An arginine on a loop of the target, a bacterial HTH hxlR-type domain-containing protein, lay at the heart of the binding site, with hydrophobic residues and other arginines nearby. The binder was a nanobody (VHH). Nothing here was measured, and every structure and outcome is a computed prediction.

Target sequence: MRWEELDQQPCSLARTLAVIGDRWTLLVLRECFLGVRRFEMFEQRLGITRHILTDRLKKLVHHDVLYKSPYQEKPVREEYRLTEKGLDLHPVILSLVRWGDTYMADERGAPVVHIHKSCGEVMHPVTVCSECGEPIGARDVRVQTGDAWANQAGQDPLPNANPAD

Starting nanobody: EVQLVESGGGLVQPGGSLRLSCAASGRIDSDYIFGWFRQAPGQEREFVALILLIFGYKDYSDSAKGRFTISRDNAKNTVYLQMNSLKPEDTGVYFCAAEYTLYTGYYYWGQGTQVTVSS

A model of the two together, with the target as the first chain:
């Protein structure tokens, strides 16, 4: 399966990875959440080639994660801004940073801290159940097939059915 | 909400200097971007300079680069534009602008301060 074809899959994670599933796209998004908006500033901060940066910004605009906004008319100059859809990726980025801070940080500590605006404290994301509000980890969630799987009538649930039987 | 008041404009001869100030009222944290824009008579408003507060990154228009310096005094909640080597084409109304880095929906603007460069 080609990387470019992931957005055609029925899996929501695969569809998401078609948009953000490479290191440069995730790092560009991280910079957006830190306020970086201008092409040259992305280049400077990431050390990314212009070709790769152009491609990733174009993809993010195409998927309505970013939009171009003019800040000068003569000559026209544009900057990249997050859409509401793009803002909804912030918790995903925070969770990736939390994992990295937990398992990959060195003795110098985290280069950026996050402050919760309402309580004023240094914070990290916590995943909670949408229905009861309790914190959840991997062992607190079970899975079952959903409507998208059921709508693929005629498919066996998971192809691990033993054909020798 | 953020309210911005510019000051420091005036009449100056070519080659002179001015220091513009933008005093912010209201809450200003490291998650804001401040900018200076200008509008000459009969022209569209144009970007002059910005500062990204979290990292202190600065950007300038081609015409401002090398002559103007944007800076911030955190203690006074004030952003400055030091303008050196002024030219007649720098004449215009200078506006301070601020916005929240995560797109709160608008850019806050001051009322402007006049800069006139003429002999």
């Amino acid at each position: 399966m080609r990387w470019e074809e992931l957005d055609q899959q029925p899996c929501s994670l695969a569809r998401t990875l078609a948009v953000i599933g490479d290191r440069w796209t995730l790092l560009v998004l991280r910079e957006c959440f830190l306020g970086v908006r201008r092409f040259e500033m992305f280049e400077q901060r990431l050390g990314i080639t212009r070709h790769i940066l152009t491609d990733r910004l174009k993809k993010l605009v195409h998927h309505d994660v970013l939009y171009k906004s003019p800040y000068q008319e003569k000559p026209v100059r544009e900057e990249y801004r997050l859409t509401e859809k793009g803002l909804d990726l912030h918790p995903v980025i925070l969770s990736l940073v939390r994992w990295g801070d937990t398992y990959m940080a060195d003795e110098r500590g985290a280069p950026v801290v996050h402050i919760h605006k309402s309580c004023g404290e240094v914070m990290h994301p916590v995943t909670v159940c949408s229905e009861c509000g309790e914190p959840i980890g991997a062992r607190d969630v079970r899975v079952q097939t959903g409507d998208a799987w059921a709508n693929q009538a005629g498919q066996d649930p998971l192809p691990n059915a033993n054909p020798a039987d | 909400e953020v309210q911005l008041v510019e000051s420091g404009g005036g009449l100056v001869q070519p080659g002179g200097s001015l220091r513009l100030s933008c005093a912010a009222s209201g809450r200003i944290d490291s998650d804001y971007i401040f900018g200076w824009f200008r509008q000459a008579p009969g022209q569209e408003r144009e970007f002059v300079a910005l500062i990204l507060l979290i990292f202190g990154y600065k950007d300038y228009s081609d015409s401002a680069k090398g002559r103007f310096t944007i800076s911030r005094d955190n203690a006074k909640n004030t952003v400055y534009l030091q303008m050196n080597s002024l030219k007649p084409e720098d004449t215009g109304v200078y506006f301070c602008a601020a916005e929240y880095t995560l797109y709160t929906g608008y850019y806050y603007w001051g009322q402007g301060t006049q800069v006139t460069v003429s002999s």

Residues are numbered sequentially along each chain, not by an antibody scheme. That arginine, R37, initially formed a salt bridge with binder E99 in CDR3, hydrogen-bonded to the CDR3 backbone and lay against binder I33 in CDR1. CDR2 covered target L34, G35, M41 and R45. Each variant was compared with the parent sequence, meaning the best design up to that point.

Together, K58T in CDR2 and Y100E in CDR3 appeared to improve predicted binding. Binder position 58 had no steady contact in either form. Position 100 exchanged a backbone hydrogen bond to target R37 for a salt bridge with target K117, while binder F47 and Y57 lost their packing against target R38 and R45, respectively. Glutamate complements a lysine, but the gain could not be assigned to either substitution alone. Both were carried forward.

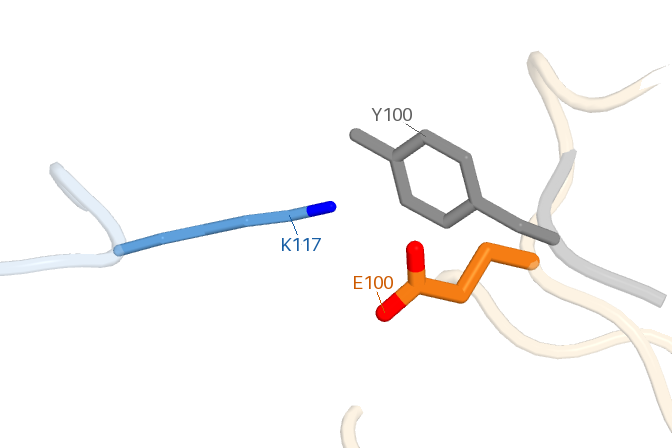
Y100E is shown beside target K117, with the old side chain gray, the new one orange and the target blue. These views use one predicted model apiece and draw its polar contacts as dashes; the text counts only contacts that most of the models share.

Predicted binding by the T101I variant surpassed that of the parent sequence. This CDR3 residue kept its backbone hydrogen bond to target R37 and its contact with G35, and now also reached target L34. Isoleucine is branched like threonine but larger and nonpolar, so better hydrophobic packing was the likely reason. T101I joined the parent sequence.

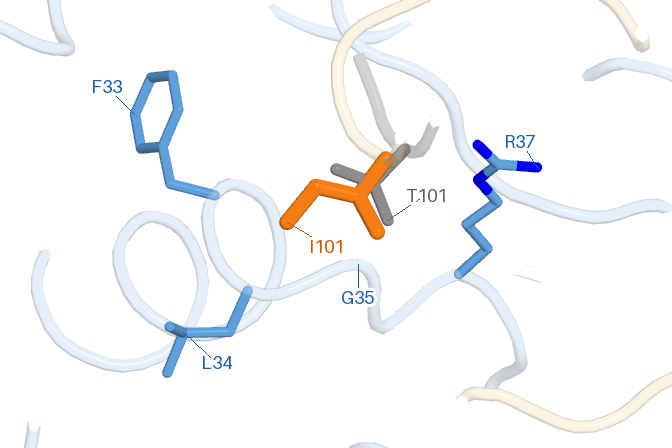
T101I is shown with target F33, L34, G35 and R37.

In the model, I54V and Y57F in CDR2, with L102I and Y106L in CDR3, left the nanobody no better or worse at binding. Binder F57 added contact with target R45, and the framework met target Q72 and K74. However, binder I102 no longer reached target L87, and binder D62 lost its salt bridge to target R77. Gains and losses may have cancelled, and the parent sequence stood.

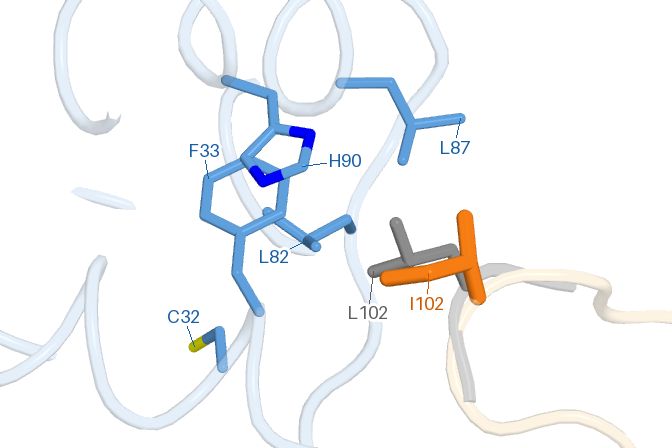
L102I is shown with target F33, L82, L87 and H90.

As a result of L52I in CDR2, predicted affinity decreased. Leucine had rested against target G35 and V36, whereas isoleucine met V36 and M41. The two are isomers, so shape probably mattered: branching closer to the backbone may fit poorly against the target loop at G35. Leucine was retained.

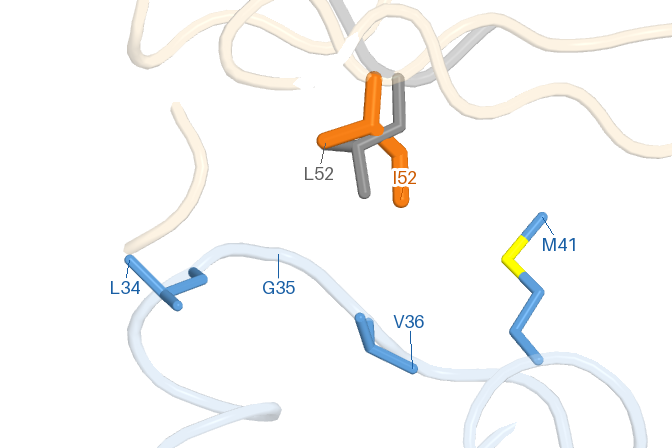
L52I is shown with target L34, G35, V36 and M41.

Y57D in CDR2 with E99D in CDR3 appeared to have no effect on predicted binding. Binder D57 stayed against target M41 and gained a salt bridge to R45, while the shorter acid at 99 still paired with target R37 and R81. Exposed ion pairs often do little more than repay the cost of shedding water, which may explain the lack of gain. Neither substitution was kept.

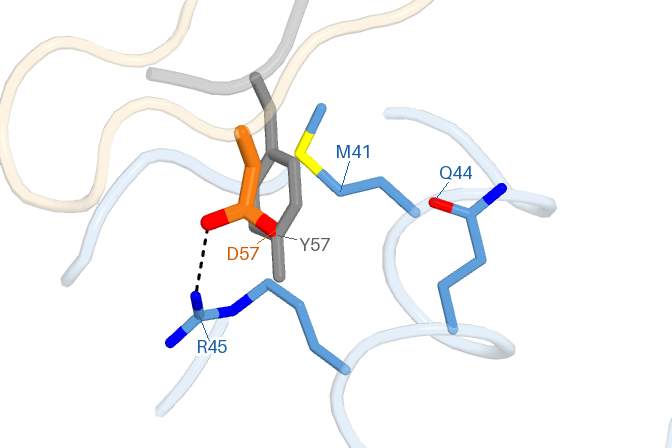
Y57D is shown with target M41, Q44 and R45.

With L50I in CDR2 and L102Q, G105R and Y106R in CDR3, modelled binding trailed that of the parent sequence. Binder position 50 still met target R38, R105 gained a hydrogen bond to target Y67, and position 106 remained unengaged. Binder Q102 gave up target F33 and L87 for a hydrogen bond to K117. Losing that hydrophobic contact was a plausible cost, as was adding positive charge near a basic surface. The variant was dropped.

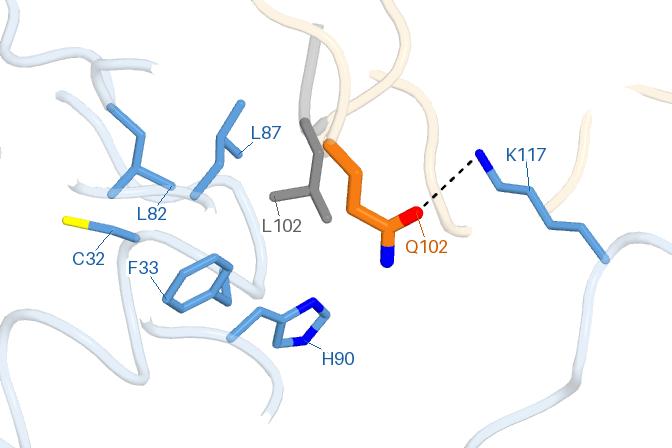
L102Q is shown with target F33, L87 and K117.

In the model, E100Q left the nanobody binding about as well as before. The CDR3 salt bridge to target K117 gave way to glancing contacts with R37 and K117, while binder Y57 gained a hydrogen bond to target R45. This single substitution suggested that the charge at 100 was dispensable, although it had arrived in an improved variant. The parent sequence kept E100.

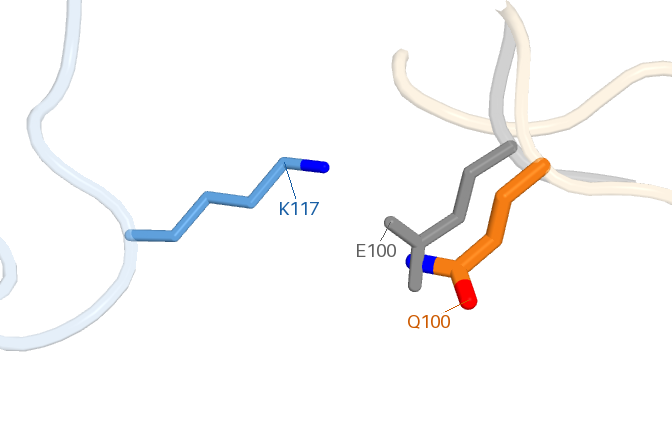
E100Q is shown with target K117.

With D31N in CDR1, F55I and Y57A in CDR2, and Y107I in CDR3, predicted affinity increased. Binder position 31 still only grazed target K117, and 107 made no steady contact. Binder I55 kept target R45 but lost L34 and V36, while A57 still met target M41. Elsewhere, binder L52 reached M41, and framework E46 and F47 engaged target Q72. Smaller CDR2 side chains may have let the nanobody settle more snugly, though no substitution was isolated. All four were carried forward.

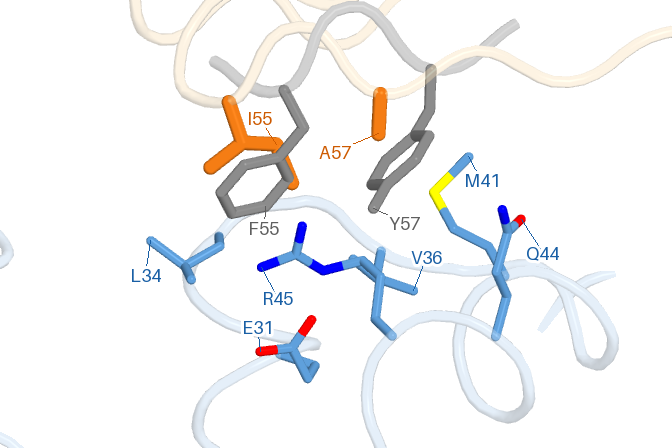
F55I and Y57A are shown with target L34, V36, M41 and R45.

D29V and I33G in CDR1, with E100Q and L102F in CDR3, appeared to impair predicted binding severely. Binder V29 lost a faint contact with target K117, and Q100 held that lysine by a hydrogen bond instead of a salt bridge. Binder F102 kept target F33 and L87 and added L82. Glycine at 33 removed the side chain lying against target R37 and may have loosened CDR1, making it a reasonable but unproven suspect. The variant was discarded.

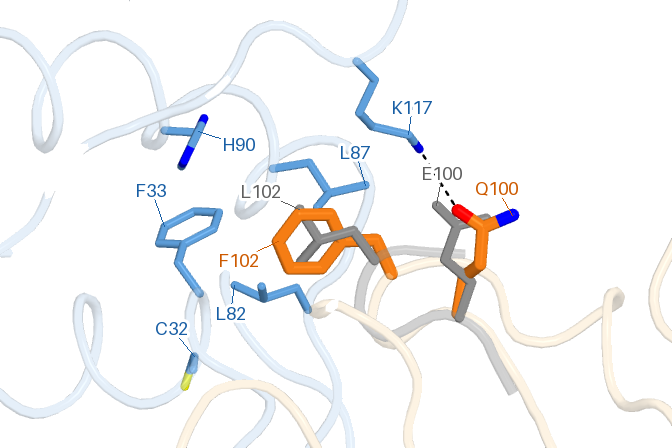
L102F and E100Q are shown with target F33, L82, L87 and K117.

Computed binding by the Y32W variant resembled that of the parent sequence. Neither aromatic ring at this CDR1 position made lasting contact with the target, so the larger one presumably had nothing to bury itself against. Tyrosine stayed.

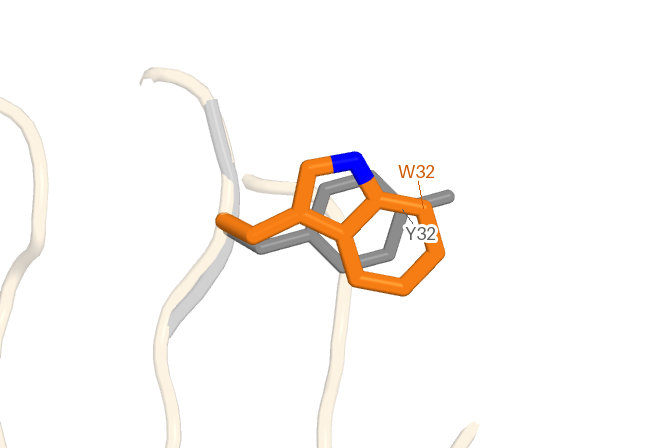
Y32W is shown with no target residue close enough to be drawn.

In the model, I33L in CDR1 made the nanobody neither a stronger nor a weaker binder. Isoleucine had lain against target R37, whereas leucine only brushed G35 and R37. Close packing here thus seemed unnecessary, at least with a similar hydrophobic side chain in place. The substitution was not adopted.

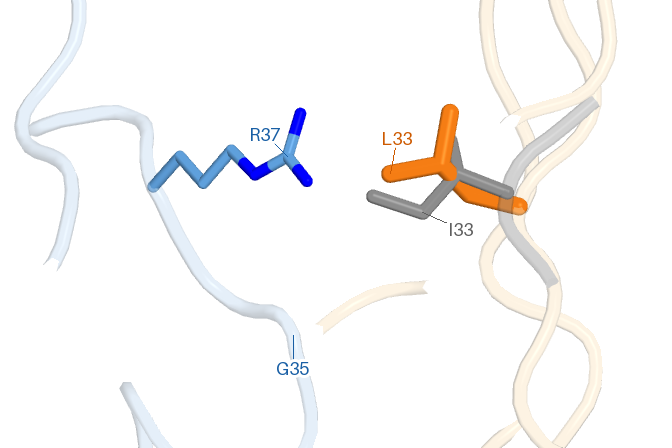
I33L is shown with target G35 and R37.

As a result of I33D in CDR1 and E100W, I101V and Y103D in CDR3, expected affinity decreased. Binder D33 gained a salt bridge to target R37, while W100 replaced the ion pair at target K117 with packing. Binder V101 preserved the isoleucine's contacts, and position 103 remained marginal. The contacts did not clearly explain the decline, and the parent sequence was unchanged.

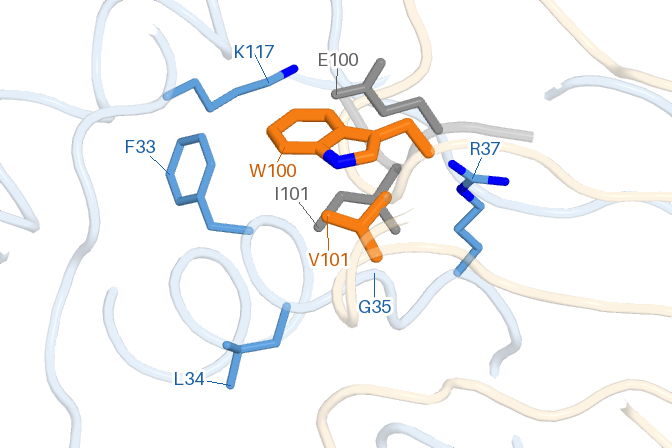
I101V and E100W are shown with target L34, G35, R37 and K117.

L52R in CDR2, with I101T, L102S and Y103F in CDR3, appeared to weaken predicted binding greatly. The variant could not be placed reliably on the target, so its contacts were unknown. In the parent sequence, binder L52, I101 and L102 had covered target F33 through V36, M41 and L87, with Y103 at the fringe. Making those three charged or polar probably undermined the hydrophobic center of the interface. None of the substitutions was kept.

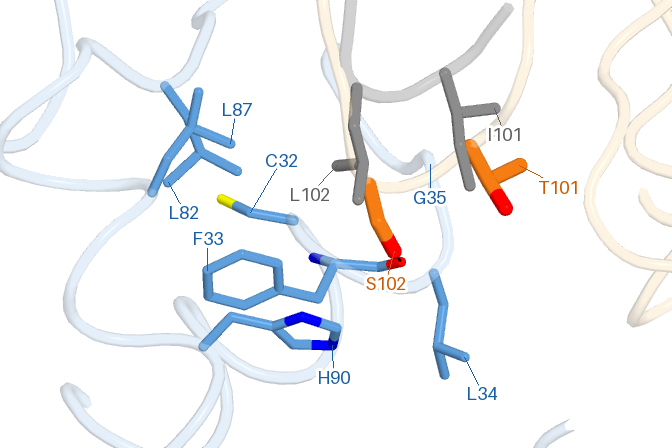
L102S and I101T are shown with target F33, L34, G35 and L87.

Predicted binding with I54V in CDR2 and L102F in CDR3 was close to that of the parent sequence. Binder V54 still touched target L34, and F102 added target H90 to F33 and L87. Binder D29 also gained a salt bridge to target K117. The ring at 102 therefore seemed tolerated, arguing against it as the sole cause of the earlier steep loss. The parent sequence was retained.

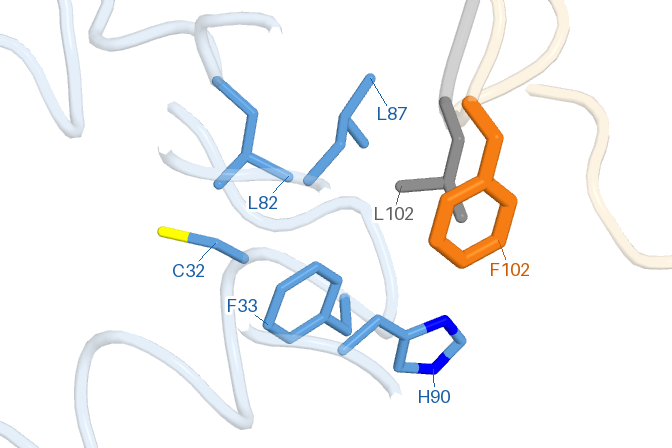
L102F is shown with target F33, L82, L87 and H90.

In the model, A57G in CDR2 and L102I in CDR3 left binding essentially unchanged. Binder G57 only skimmed target M41, and I102 kept target F33 but lost L87. The framework released target Q72, while binder L52 reached target L34 and E100 gained a backbone hydrogen bond to target R37, perhaps in compensation. Neither substitution was carried forward.

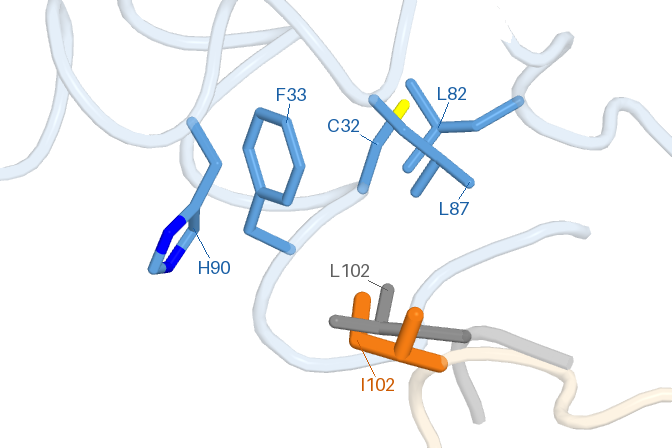
L102I is shown with target C32, F33, L82, L87 and H90.

The best design overall carried D31N, F55I, Y57A, K58T, Y100E, T101I and Y107I. It was predicted to bind far better than the starting nanobody, with a confidently modelled interface.

Final nanobody: EVQLVESGGGLVQPGGSLRLSCAASGRIDSNYIFGWFRQAPGQEREFVALILLIIGATDYSDSAKGRFTISRDNAKNTVYLQMNSLKPEDTGVYFCAAEEILYTGYIYWGQGTQVTVSS

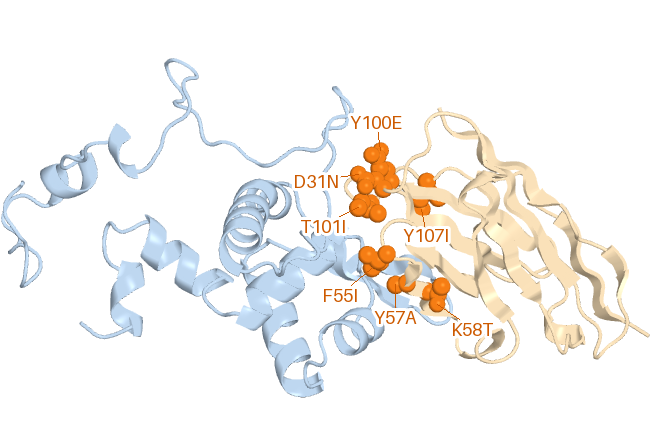
The final complex is shown with the target pale blue, the binder pale orange and the side chains that differ from the start as orange spheres.

The predictions favored a binder that covered the target's nonpolar stretch with hydrophobic side chains and met the surrounding basic residues with acids. The clearest preferences were isoleucine over threonine at binder 101, against target L34 and G35, and leucine over isoleucine at binder 52, against target G35 and V36. Binder 102, beside target F33, accepted leucine, isoleucine or phenylalanine, and smaller residues at 55 and 57 belonged to a favored combination. Binder D59 paired with target R38, and an acid at 99 with target R37 and R81, while framework F47 lay against target R38 and Y71. The charge at binder 100 seemed optional, and extra salt bridges did not guarantee a gain. The predictions disfavored combinations that put polar residues at binder 102, arginine at 52, or glycine or aspartate at 33.